Interviewer: The target is a bacterial DUF6429 domain-containing protein, with this sequence: MRCDEDKVNDAVLALLMLTAHEEGEFAARAWKGHDWDVLNRLHEKGFIGDPVSKAKSVLLTPAGLAKGRKLFEELFAKPS

The starting design is an antibody Fv, with these chains: VH: QVQLQESGPGLVKPSETLSLTCTVSGFTVEYNNNHWVRQAPGKGLEWLGVIFFDGTIKYNTPFTSRLTISVDTSKNQFSLKLSSVTAADTAVYYCARQKLFGLDHWGQGTLVTVSS VL: EIVLTQSPDFQSVTPKEKVTITCRASQSVSFSLHWYQQKPDQSPKLLIKHGDELDSGIPSRFSGSGSGTDFTLTINSLEAEDAATYYCQQDYKLPVTFGQGTKLEIK

Here is the predicted structure of the unmutated complex.
């Protein structure tokens, strides 16, 4: 069964926001608990730092934070 | 190759407006955060402001009334205007890119002297 | 604003020695601290990002450590070309701030 990789990337980036912590103006950390191929694609697109490391978390870039917040609001946030 | 190049007048009279342009190549201004930093002769680095890839602009507090940062995506450029300059604004002005973490590429810098 | 205080301000060093430069933040910057090298009449060059990761092309004799408020830049076996001024920089909170700099000279 084929999937839309861009939609999968967006969904995972939004889900990274659930564990976003140590949030600064230009970066945050989030847990690596997602598919390896998706994490590599997010890194190639500049949304996260290199997922290949011993750390249990990845770094969200400024672009990743901004897009992840927007996608989370669109996909998962309850209406206010 | 990633390159940034500052351009503009090297001499500006007091009370006038300092205007600089950063021309970039090897990346697009739209997908990066673009910063201005200056360094007075013999002094340390002073952050002036950033234009985020999404168009949001933030300035260092002392400059909020005098500083304008803008971007021209069609020319792949971003610019700085600093109004009402004094001798205290004499410095080397750098543009710098932030793609991921830190200011990973800097222009060569351009000296702007504020003098009568 | 977050003040970064480097130590020492100046150090005269012998080639092949180990050099340690510290940066203390007035409040936590988490991991969001970067190090730059500036040689005379040149623009700054990114050395280390988010505390401990060398930027691409930076020699392995450079290393960084720390988080929160206390950060260290280390040069293992100093080379003559490392004579420069070094700056730490935080971007955890706006405004972005730099340390006052540490000038290294060769004896």

How does it sit on the target?

Designer: The poses and effects I describe come from a structural model, so they are plausible predictions that remain unverified. Numbering runs sequentially along each chain, without an antibody numbering scheme.

The target's F26, on a loop, lies between the two variable domains, surrounded by VH H35, F52 and Q98 and VL D91, L94 and V96. VL also meets the acidic stretch from target E22 to E25. CDR-H3 lies against the region around the target's L59 and L60 strand, while CDR-H2 reaches the helix bearing target P62, A63 and A66. This design is our incumbent until a mutant outranks it.

Interviewer: What happens with VL F31K?

Designer: VL F31, in CDR-L1, lies across target E22, A27, A28, R29 and L59. With lysine, predicted binding is weaker. The model cannot place this mutant reliably, so its contacts are unknown. Lysine might seem a partner for target E22, but target R29 is also close, and a flexible, charged chain probably covers this patch less well than a flat ring.

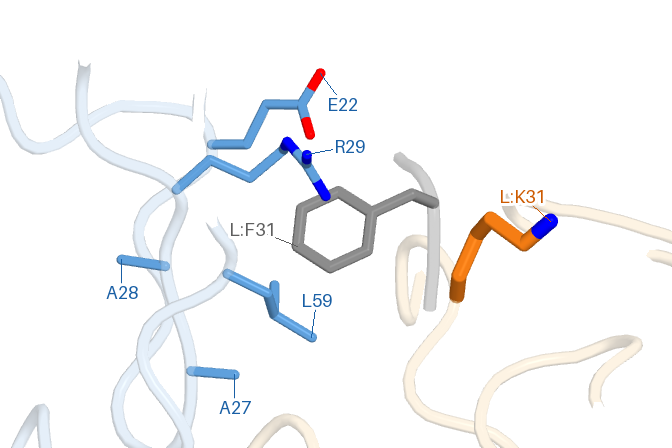
VL F31K beside target E22, A27, A28, R29 and L59, with the old side chain gray, the new one orange and target residues blue. Dashes in these pictures mark polar contacts in a single prediction; the description keeps to bonds found in a majority of the models.

Interviewer: And VH F101I, in CDR-H3?

Designer: The phenylalanine rests against target A27, G49, L59, L60 and T61. The mutant comes out behind in the prediction, with no dependable pose. Isoleucine is still hydrophobic, but it is shorter and branches near the backbone, so it may be unable to span the same surface.

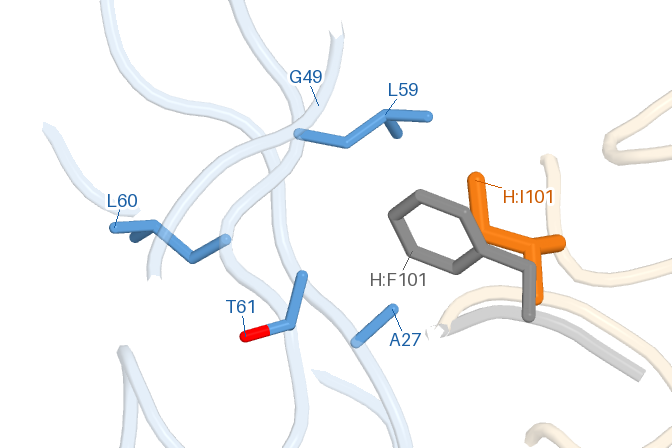
VH F101I with target A27, G49, L59, L60 and T61.

Interviewer: What about VL Y92G?

Designer: This CDR-L3 tyrosine touches target E23 and G24, and its backbone hydrogen-bonds to the backbone of target E25. Glycine is expected to hurt, and the pose becomes uncertain. It could in principle keep that bond, but it removes the ring's packing and probably loosens the loop that positions the backbone.

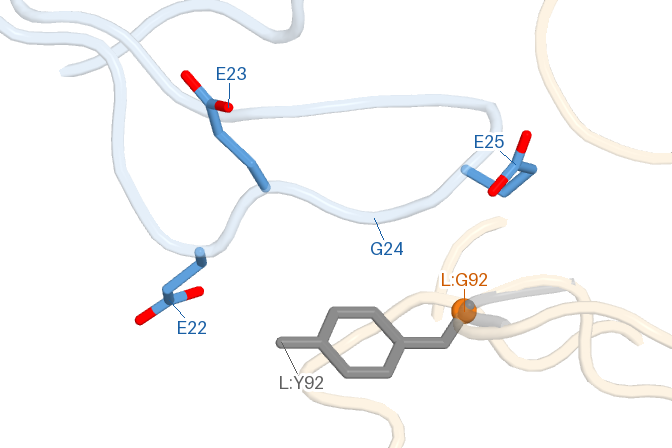
VL Y92G, laid onto the incumbent's pose, with target E22, E23, G24 and E25.

Interviewer: How does VL F31I fare?

Designer: It replaces the ring covering target E22, A27 to R29, and L59. This mutant is less likely to bind, by the model, and has no trustworthy placement. Since both lysine and isoleucine fall short, I infer that the ring's breadth matters as well as its hydrophobicity.

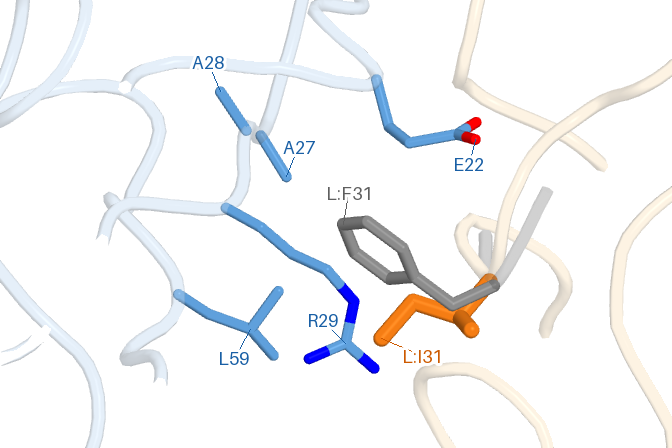
VL F31I with target E22, A27, A28, R29 and L59.

Interviewer: What does VL L94Y do?

Designer: VL L94, in CDR-L3, sits against target E25 and F26. Tyrosine is predicted to be deleterious. No clear pose emerges, so I can only suggest that a larger, rigid ring fits poorly beside target F26.

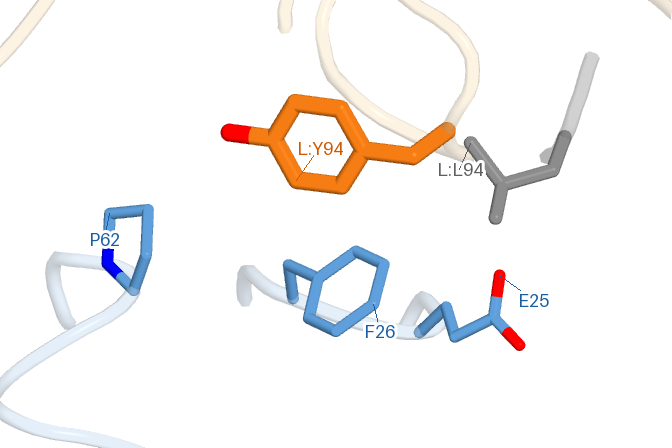
VL L94Y near target E25, F26 and P62.

Interviewer: And VL L94I?

Designer: Starting from the same leucine against target E25 and F26, this replacement is predicted to be neutral. Isoleucine keeps both contacts, suggesting that an aliphatic side chain of the same size serves about equally well. The incumbent retains leucine.

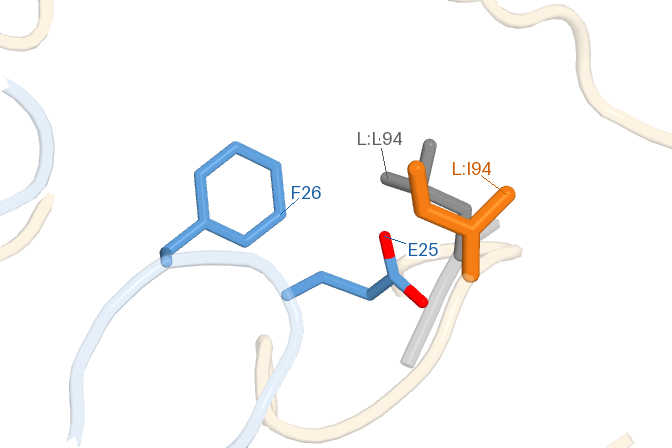
VL L94I beside target E25 and F26.

Interviewer: What about VH F53Y, in CDR-H2?

Designer: VH F53 leans on the target helix at P62, A63 and A66. Predicted binding is about the same, so the replacement is not kept. Tyrosine hydrogen-bonds to the backbone of target A63 and touches A63 and A66, but leaves P62. The new bond may merely offset the lost packing and the cost of taking a hydroxyl out of water.

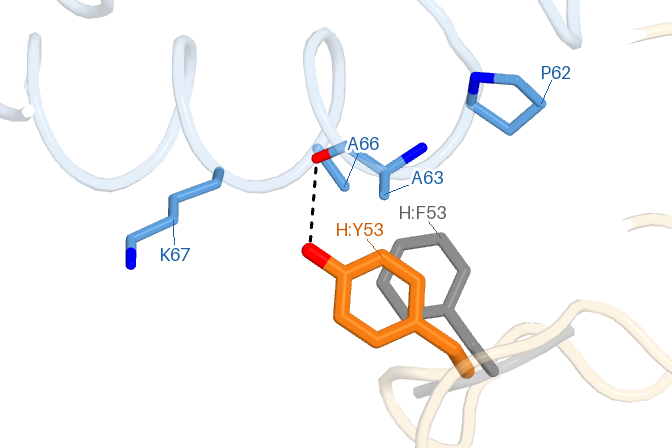
VH F53Y with target P62, A63, A66 and K67.

Interviewer: How does VL D91L compare?

Designer: This CDR-L3 aspartate borders target F26. Leucine comes out behind in the prediction, without a reliable pose. The contacts do not explain this, since leucine ordinarily suits an aromatic neighbour. Perhaps aspartate supports the loop's shape, or leucine needs more room.

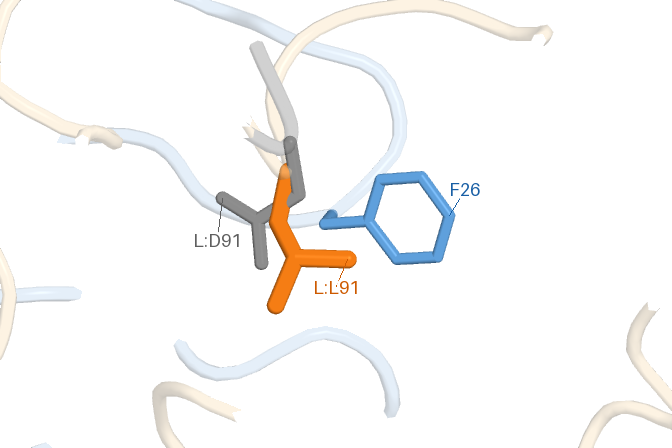
VL D91L next to target F26.

Interviewer: And VH F53L?

Designer: The old ring meets target P62, A63 and A66. With leucine, predicted binding is stronger, and this mutant becomes the incumbent. Leucine keeps those helix contacts, while VH V50 now reaches target F26 and VH Q98 reaches target P62. A side chain smaller than phenylalanine or tyrosine may let VH settle closer.

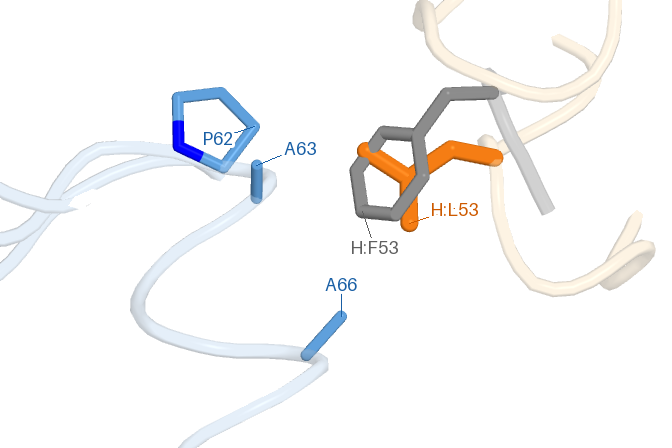
VH F53L against target P62, A63 and A66.

Interviewer: What does VL L94I do on that background?

Designer: The leucine still contacts target E25 and F26, and the prediction is again level. Isoleucine holds both contacts, and VL S30 gains packing against target E22, apparently to little effect. The incumbent stands.

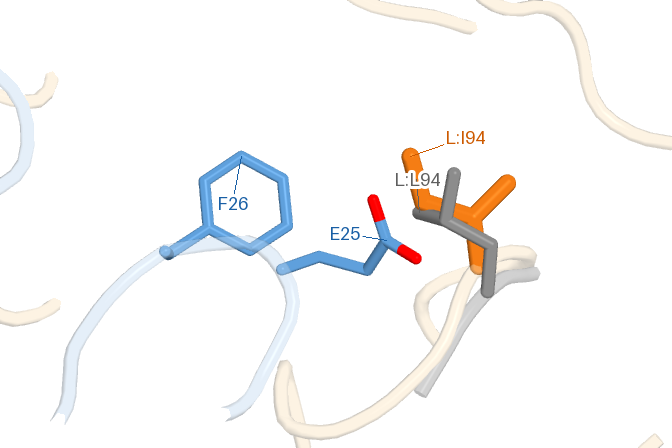
VL L94I with target E25 and F26.

Interviewer: What happens with VH F101E?

Designer: Here the ring covers target A27, L59, L60 and T61. The mutant is far less likely to bind, by the model, and finds no convincing pose. Glutamate gives up the ring, as isoleucine does, and would also bring a charge onto a largely nonpolar patch, where shedding its water is probably costly.

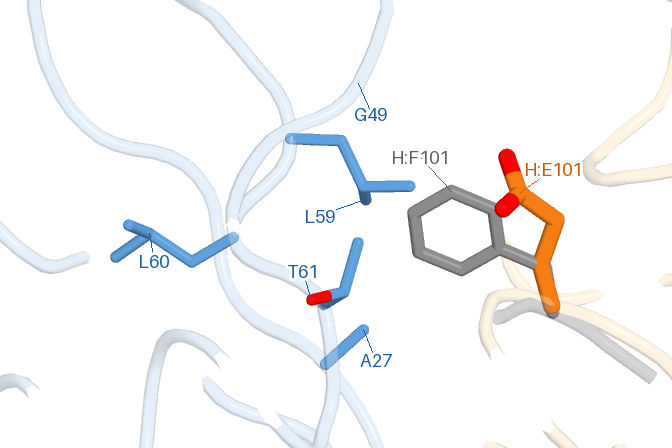
VH F101E with target A27, G49, L59, L60 and T61.

Interviewer: And VL L94H?

Designer: Leucine spans target E25 and F26, and replacing it with histidine is expected to hurt. Histidine keeps only the E25 contact. Elsewhere, VH K58 forms a salt bridge with target E25, VH F101 picks up target G49, and VL Y92 meets target E22. These gains seem not to repay the lost nonpolar contact with target F26.

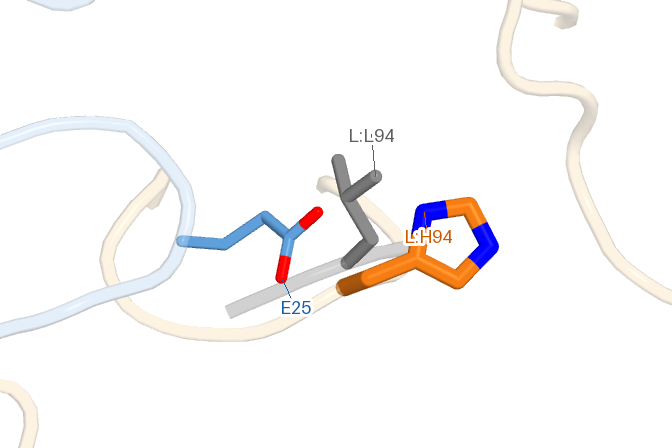
VL L94H near target E25, with the incumbent laid onto the mutant's pose.

Interviewer: What about VH N33D, in CDR-H1?

Designer: In the incumbent, this asparagine touches target F26. The replacement is predicted to be neutral and is not carried forward. Aspartate preserves the contact, while VH F101 gains target G49 and VH Q98 loses target P62. The two side chains have similar shapes, which may matter more here than charge.

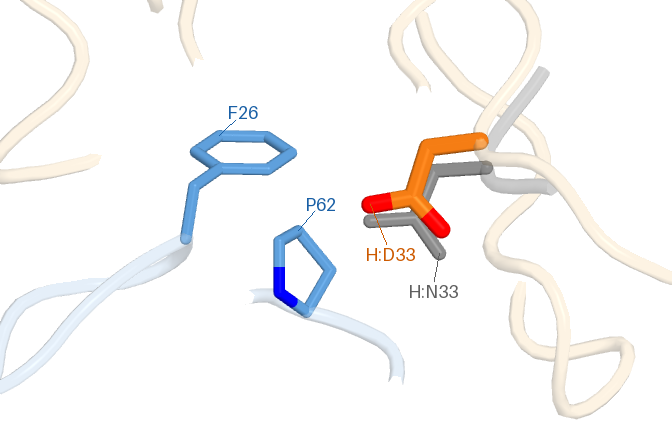
VH N33D with target F26 and P62.

Interviewer: How does VL S30F fare?

Designer: This CDR-L1 serine hydrogen-bonds to target E22. The mutant comes out ahead in the prediction, making VH F53L + VL S30F the incumbent. Phenylalanine lies against target E22 in place of the bond, and VL Y92 gains contact with target E23. Glutamate has nonpolar carbons beneath its charged tip, and covering them may be worth more than a hydrogen bond that water can also supply.

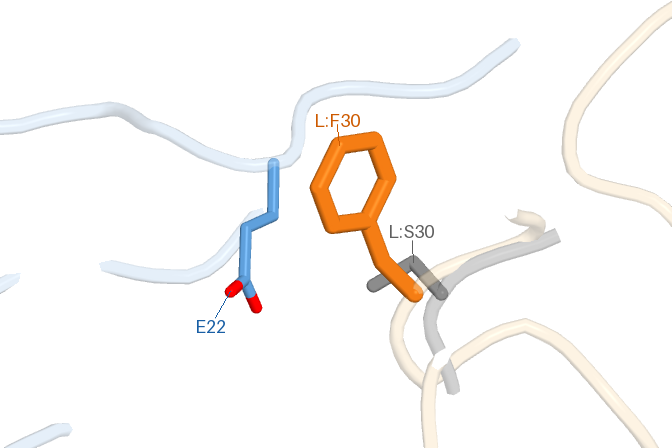
VL S30F beside target E22.

Interviewer: What does VH F101L do?

Designer: The ring spans target A27, G49, L59, L60 and T61. With leucine, predicted binding is much weaker. Leucine reaches only target L59, and the losses spread: VH N33 and V50 leave target F26, and VL F31 leaves target A27. Taken with isoleucine and glutamate, this suggests that the ring both fills its own site and seats the neighbouring loops.

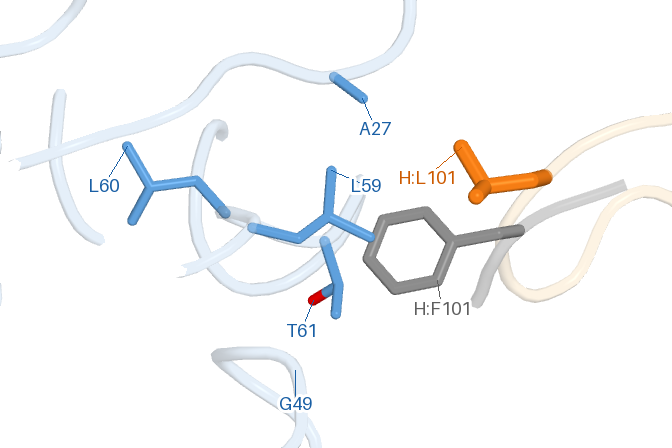
VH F101L with target A27, G49, L59, L60 and T61.

Interviewer: And VL L94H on this incumbent?

Designer: Leucine again lies against target E25 and F26, and histidine is again predicted to be deleterious. It touches only E25, and VH N33 also loses target F26. The salt bridge between VH K58 and target E25 reappears, but seems a poor trade for enclosing that ring.

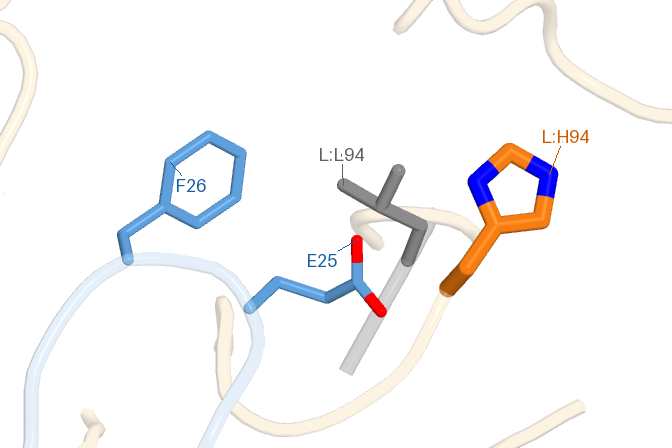
VL L94H with target E25 and F26.

Interviewer: What about VH Q98L, in CDR-H3?

Designer: In the incumbent's model, this glutamine contacts target F26. Leucine is predicted to be beneficial and is kept. It touches both F26 and P62 on the target, although VL V96 loses its contact with target F26. A nonpolar side chain probably suits the space between phenylalanine and proline better than an amide that needs hydrogen-bond partners.

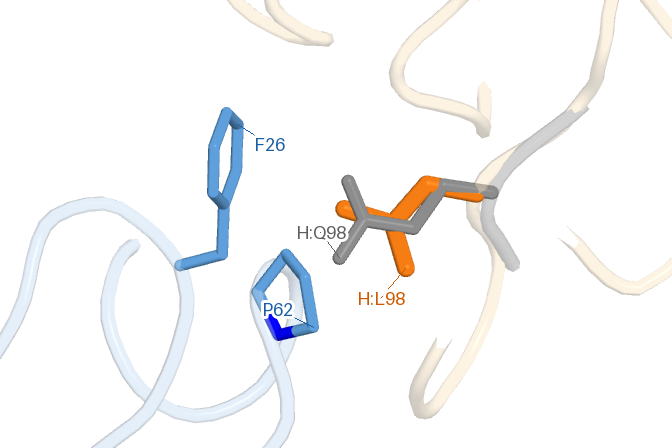
VH Q98L with target F26 and P62.

Interviewer: Which design ranks highest overall?

Designer: It is VH F53L + VH Q98L + VL S30F. It comes out far ahead of the start in the prediction, and the model is confident of its interface. Its sequences are: VH: QVQLQESGPGLVKPSETLSLTCTVSGFTVEYNNNHWVRQAPGKGLEWLGVIFLDGTIKYNTPFTSRLTISVDTSKNQFSLKLSSVTAADTAVYYCARLKLFGLDHWGQGTLVTVSS VL: EIVLTQSPDFQSVTPKEKVTITCRASQSVFFSLHWYQQKPDQSPKLLIKHGDELDSGIPSRFSGSGSGTDFTLTINSLEAEDAATYYCQQDYKLPVTFGQGTKLEIK

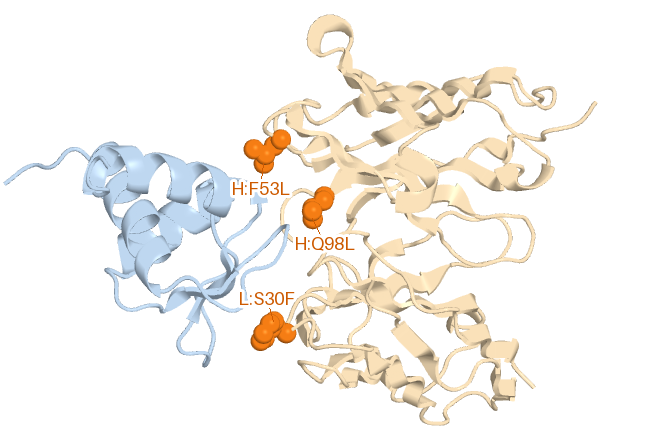
The whole final complex, with the target pale blue, the binder pale orange and the side chains of VH F53L + VH Q98L + VL S30F as orange spheres.

Interviewer: What does this target want from a binder?

Designer: The predictions favor a close enclosure of target F26, formed by VH N33, H35, V50, F52 and L98 with VL D91 and L94. Within it, they prefer leucine to glutamine at VH 98, and leucine or isoleucine to tyrosine or histidine at VL 94. The lining need not be wholly nonpolar: aspartate is tolerated at VH 33 and preferred to leucine at VL 91.

They also favor keeping phenylalanine at VH 101 and VL 31, over the surface around target A27 and L59, and tyrosine at VL 92, along the target's acidic loop. Leucine at VH 53 suits the target helix better than either aromatic tried, while phenylalanine at VL 30 suits target E22 better than serine.

By the model, the things to avoid are charged or aliphatic replacements at VH 101 and VL 31, glycine at VL 92, and giving up packing around target F26, even when a salt bridge comes in exchange.